Engineer: What is the target?

Analyst: It is a DUF397 domain-containing protein from Actinomycetes, possibly just one domain of it. The binder is a helical miniprotein of 73 residues.

Engineer: These are the starting sequences.

Target: MMSPNRPELTAFTNWHKATVSADDNACVEVATDATGWTAVRDSTDPTGPVLMFTPKEWSAFLDGARKGEFNL

Starting binder: SSPEDREAALRAARRAIPWLERRGYDIEKIVDDPEEARKLEEVIRSGSKDEELQLLYAAMEGMKAIRKLREEQ

Here is the predicted structure of the unmutated complex.
Amino acid sequence: MMSPNRPELTAFTNWHKATVSADDNACVEVATDATGWTAVRDSTDPTGPVLMFTPKEWSAFLDGARKGEFNL
Amino acid sequence: SSPEDREAALRAARRAIPWLERRGYDIEKIVDDPEEARKLEEVIRSGSKDEELQLLYAAMEGMKAIRKLREEQ
């Protein structure tokens, strides 16, 4: 019912590159916090806007796309 | 699967699409180009673990769903 509290950005400390390629131009990084939120950032602008998703949003987004569930 | 999952996925897509566009992706162009869409779909179907490609694919599928919902208005 109620939205979970959005974590502070400092809660995300385990950033990893989102691509399997080690290309220095690969800009997307992903991290999780202790409560299961996922954050996505541009590694070339680490103080820029950050996406944040609840655990349900992240899993439903990626899983739904992969399984074709968006096409309902 | 569930209506709640579908709504969560759509909320995520609406958030991710403008973020990706800020980075220079043109999600509408990818949706409208069958060759680009097919390439991305095939990479994902082959089991890619590249989170950037997964995010891009999910945004593309979300855009299709958002357009379809608008057409049903």

Where do they meet?

Analyst: The site combines target strands bearing V28, V40, L51 and F53, a helix bearing E57 and F61, and a tail containing F70. The binder covers it mainly with its first and fourth helices. Every structure here, and every gain, loss or tie, is a computed estimate rather than a measurement.

Engineer: The first round mutates the binder with A9→V and W19→N. What happens?

Analyst: The pair ranks far worse, so the starting design remains the running best. Binder A9 lies against target A60 and F70, while W19 spreads over target V28, V40, R41, D42 and L51 and hydrogen-bonds to the P49 backbone. The variant has no reliable bound arrangement. Asparagine cannot cover what tryptophan does, and valine may crowd a tight spot, but their effects cannot be separated.

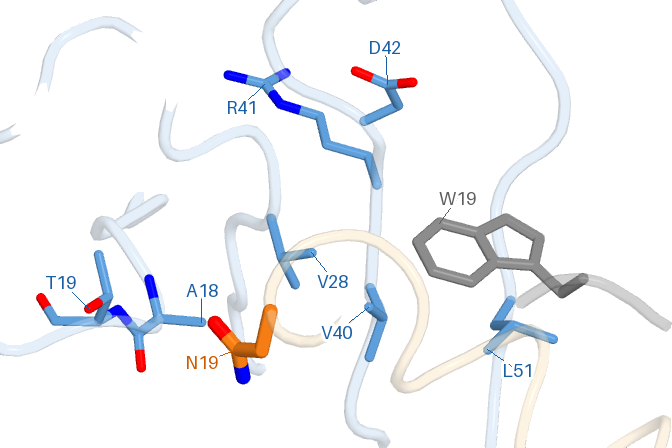
W19→N laid onto the earlier pose near target V28, V40 and L51, with the old side chain gray, the new one orange and target residues blue. Here and below, any dashes link polar atoms that lie close in one sampled model; a bond that most other predictions lack is treated as absent in the text.

Engineer: What about R15→K with A58→L?

Analyst: Together they score above the start and become the running best. In the first helix, lysine keeps arginine's salt bridge to target E57 and hydrogen bond to the M52 backbone, while resting on F53 instead of L51. In the fourth, leucine reaches target F70 as well as the F61 that alanine touches. The binder shifts, bringing its Q54 onto target F61 and A65 and loosening some first-helix packing. Fuller coverage of the aromatic rings plausibly helps, though this round isolates neither mutation.

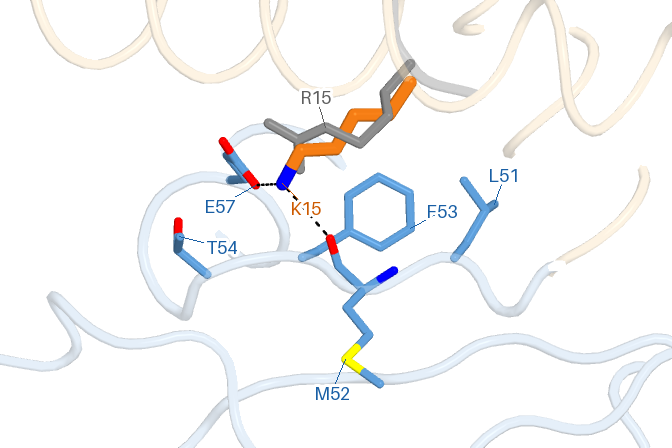
R15→K beside target L51, M52, F53 and E57.

Engineer: How do A16→Y and R22→L fare?

Analyst: Computed binding goes down sharply, and the complex cannot be placed with confidence. In the running best, binder A16 only grazes target L51, and R22 lies on P49 and forms a salt bridge with D45. Tyrosine may be too bulky, and leucine cannot pair with an acid. Either could be responsible.

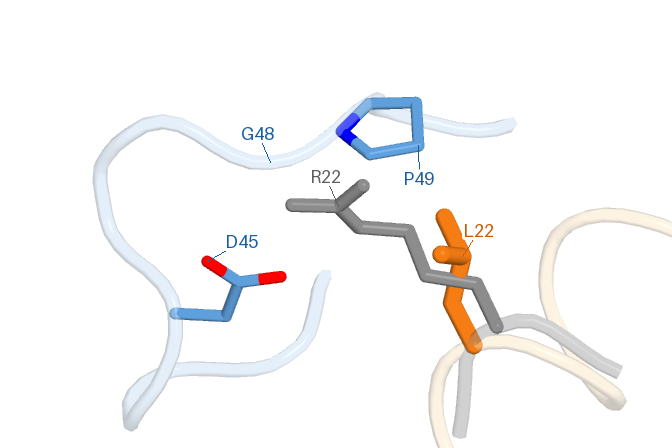
R22→L laid onto the earlier pose near target D45, G48 and P49.

Engineer: And Y57→E, in the fourth helix?

Analyst: It scores far below the running best. The tyrosine packs against target G68 and F70 and hydrogen-bonds to the G68 backbone. Glutamate gives all that up and merely brushes target A65, which binder Q54 also leaves. A negative charge probably suits this spot poorly, between a greasy ring and backbone carbonyls.

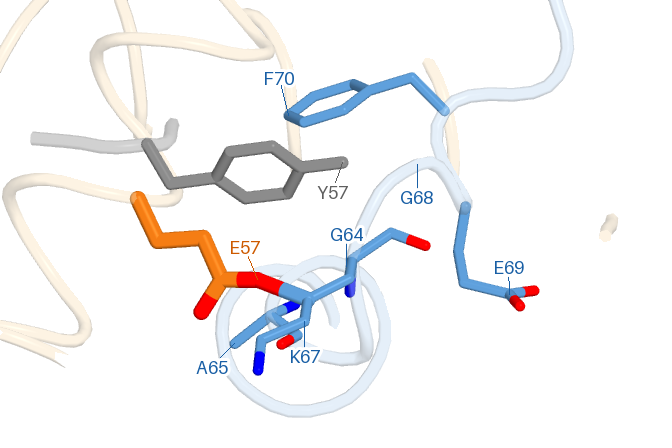
Y57→E near target A65, G68 and F70.

Engineer: What does L55→P do?

Analyst: It is predicted to be very harmful. Binder L55 sits on target F53 and F61, and with proline no dependable binding mode emerges. Proline lacks the backbone NH that a helix needs, so it likely distorts the fourth helix as well as removing a well-placed hydrophobic side chain.

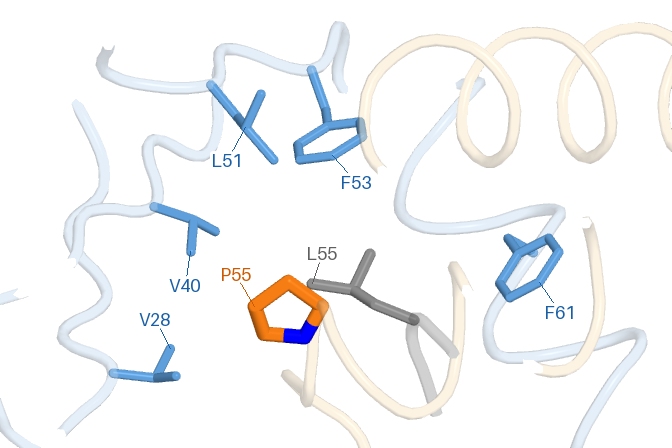
L55→P near target L51, F53 and F61.

Engineer: The next round combines A12→G and A65→M. What is the result?

Analyst: That variant ranks worse. Binder A12 nestles against target F53, which glycine hardly reaches. Methionine adds target F70 to alanine's contact with L72, but binder L55 comes off target F61 and Y57 loses its hydrogen bond. Glycine may weaken the first helix, or methionine may nudge the fourth out of place.

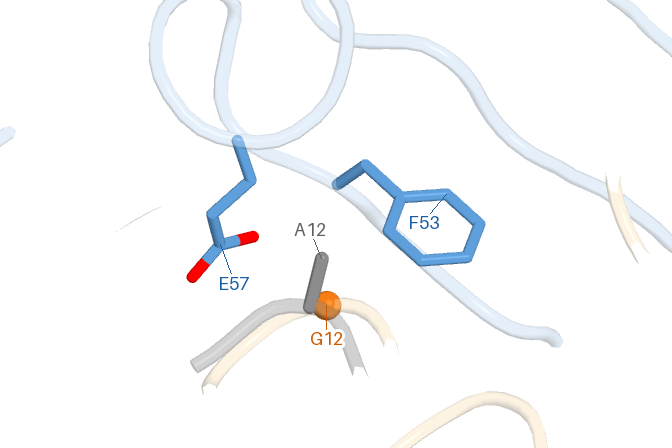
A12→G beside target F53 and E57.

Engineer: How about I44→T with E51→P?

Analyst: Computed binding goes down. Position 44, in the third helix, only skims target A65 and G68 with either side chain. Proline at 51 keeps glutamate's contact with target A18 and adds V28, while binder W19 loses V28. The contacts do not clearly explain the drop, and either mutation might disturb the binder's own fold.

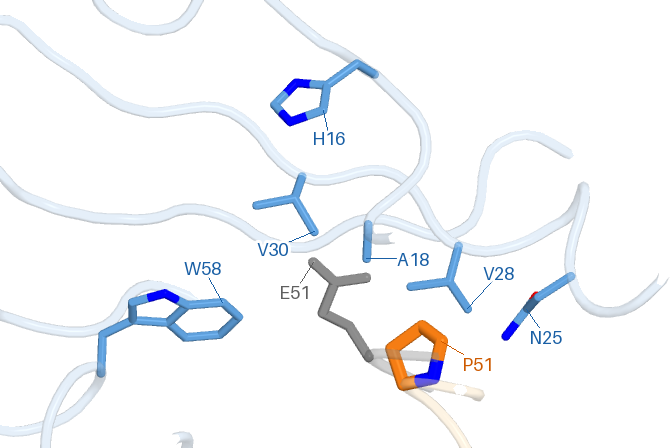
E51→P near target A18, V28 and W58.

Engineer: What comes of L58→V on its own?

Analyst: It scores below the running best, so leucine stays. Valine still touches target F61 and F70, so the difference is presumably one of fit. It is shorter, and its branching next to the backbone is less comfortable in a helix.

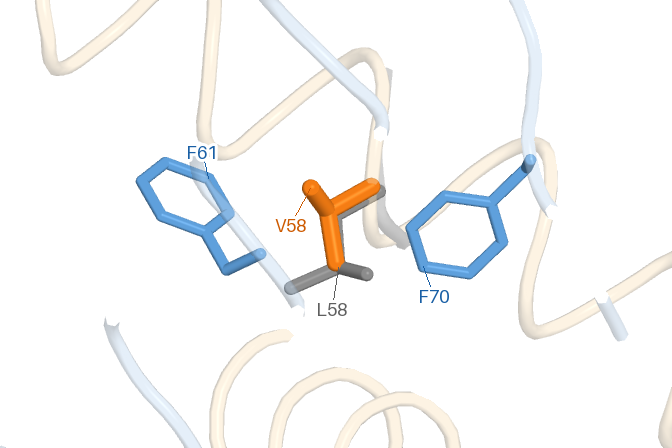
L58→V against target F61 and F70.

Engineer: And E51→L?

Analyst: This mutation is predicted to be helpful, and it joins K15 and L58 in the running best. Near the start of the fourth helix, glutamate packs only against target A18. Leucine keeps that and extends to V28, V40, W58 and F61, although binder E52 lets go of V28. The likely reason is that a flexible hydrocarbon side chain fills a hydrophobic pocket that a charged one leaves largely unused.

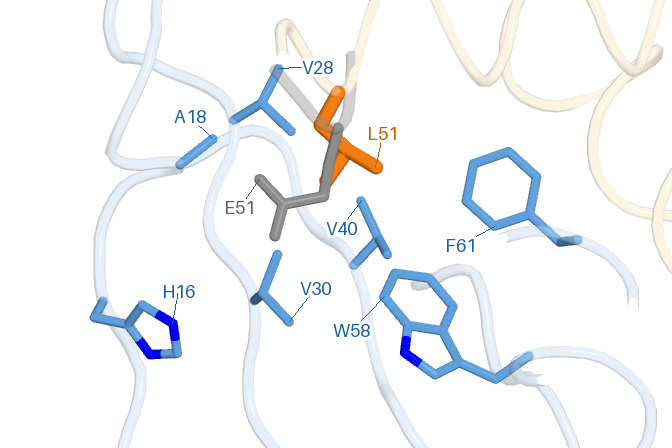
E51→L among target A18, V28, V40, W58 and F61.

Engineer: What follows from L58→A plus G62→A?

Analyst: The pair ranks worse than the updated running best. Alanine at 58 keeps target F61 but loses F70, which the new alanine at 62 picks up, where glycine only grazes L72. The binder shifts, recovering some of its original first-helix packing while its L51 loses target V40. This agrees with the valine result in suggesting that 58 needs leucine's reach, though the mutation at 62 may contribute.

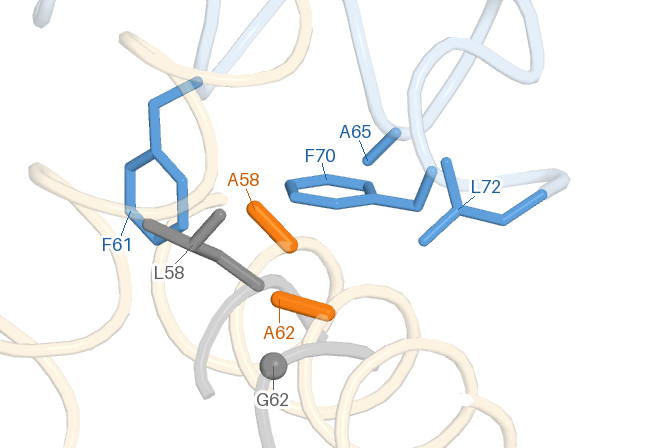
L58→A and G62→A near target F61, A65, F70 and L72.

Engineer: How do R45→H and K49→E compare?

Analyst: They score about level with the running best and are not carried forward. In the third helix, histidine reproduces arginine's packing and backbone hydrogen bond at target G68. Binder K49, in a loop, scarcely meets target V20, and glutamate makes no lasting contact, so there is probably little to lose there.

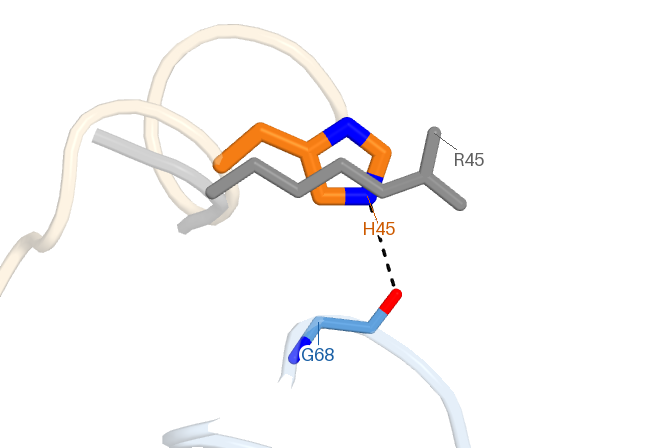
R45→H beside target G68.

Engineer: What about L10→N, in the first helix?

Analyst: It is predicted to be harmless, with no real gain, and leucine stays. Asparagine rests against target L72, which leucine only brushes. This seems to be a rim position where a polar side chain serves as well as a greasy one.

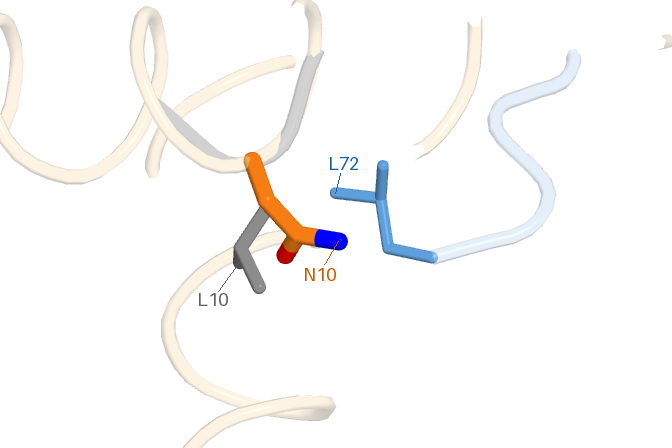
L10→N beside target L72.

Engineer: What happens with K15→M and L55→V?

Analyst: Computed binding goes down. Methionine keeps lysine's packing on target F53 but loses the E57 salt bridge and the hydrogen bond to the M52 backbone. Valine holds on to target F61 but no longer reaches target L51 or F53. Both losses are plausible causes, and their shares are unknown.

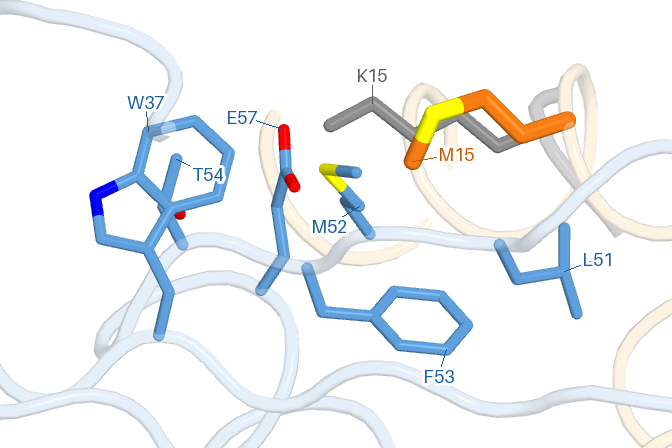
K15→M near target M52, F53 and E57.

Engineer: And Y57→T?

Analyst: It ranks about the same, and tyrosine is retained. Threonine still packs against target F70, but the hydrogen bonds from binder positions 57 and 45 to G68 both disappear, while binder I44 settles against target A65 and G68. Those bonds therefore look dispensable. The earlier glutamate penalty more likely reflects its charge or the lost F70 contact, though that variant has a different residue at 51.

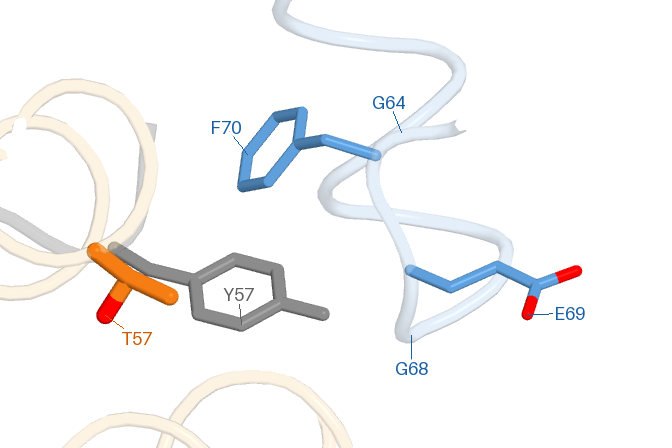
Y57→T near target G68 and F70.

Engineer: How does L10→R with R45→I do?

Analyst: Computed binding is essentially unchanged, and neither mutation is kept. Arginine at 10 lies against target L72, much as asparagine does. Isoleucine at 45 gives up both the packing and the hydrogen bond at target G68, again suggesting that this edge contributes little.

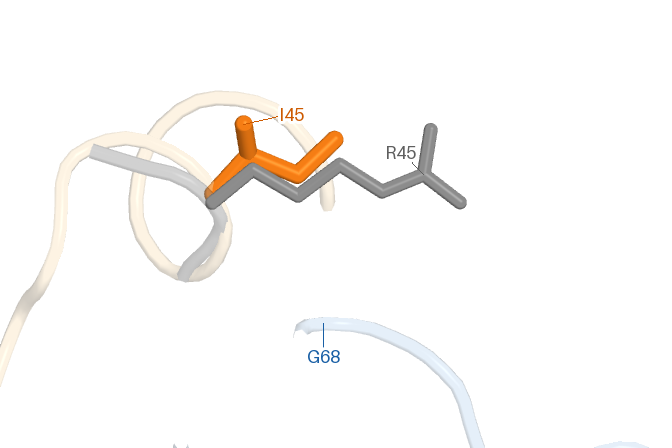
R45→I near target G68.

Engineer: What does R45→K do?

Analyst: It scores roughly even with the running best, so arginine remains. Lysine keeps the hydrogen bond to the target G68 backbone without the packing. That fits the tolerance seen with histidine and isoleucine.

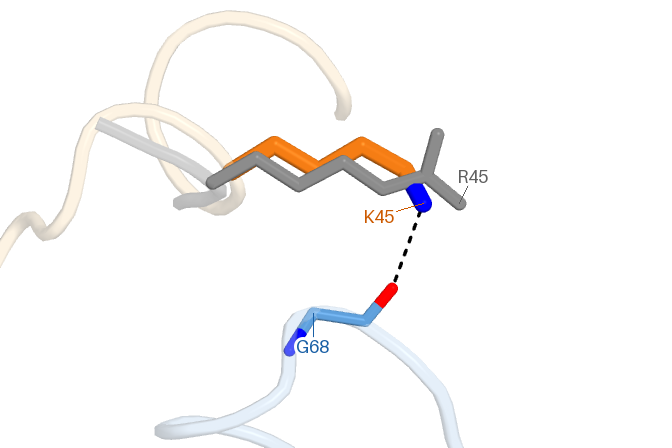
R45→K beside target G68.

Engineer: Which design is best overall?

Analyst: The one carrying R15→K, A58→L and E51→L. It ranks far better than the start, and its interface is predicted with confidence.

Final binder: SSPEDREAALRAARKAIPWLERRGYDIEKIVDDPEEARKLEEVIRSGSKDLELQLLYLAMEGMKAIRKLREEQ

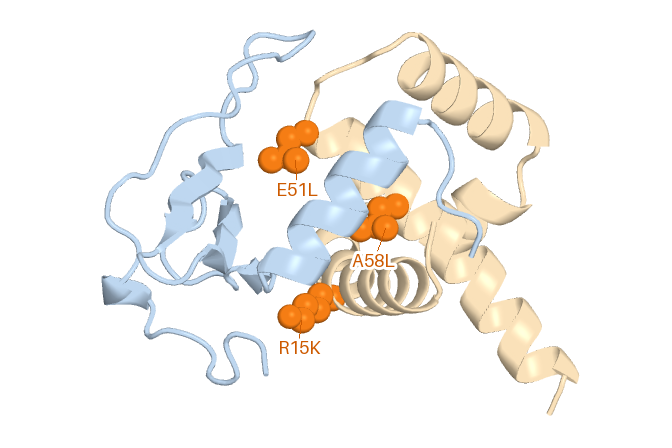
The whole final complex, with the target pale blue, the binder pale orange and the side chains that differ from the start as orange spheres.

Engineer: So what does this target want from a binder?

Analyst: The predictions favor hydrophobic side chains with enough reach along the fourth helix. Leucine at 51 fills the pocket around target V28, V40 and W58, leucine at 55 covers F53 and F61, and leucine at 58 spans F61 and F70. Single mutations support each of these, although the proline result at 55 may reflect helix damage. Position 57 does best with an uncharged side chain touching target F70, whether tyrosine or threonine.

On the first helix, the favored design has alanine at 12 against target F53, lysine at 15 engaging E57 and the M52 backbone, and tryptophan at 19 over the strands. That evidence comes from paired mutations, so it is less certain. Binder positions 10, 45 and 49 appear permissive.

The predictions argue against glutamate at 51 or 57, proline at 55 and shorter side chains at 58. More tentatively, they also discourage added bulk at the small alanines 9 and 16, and loss of the positive charges at 15 and 22.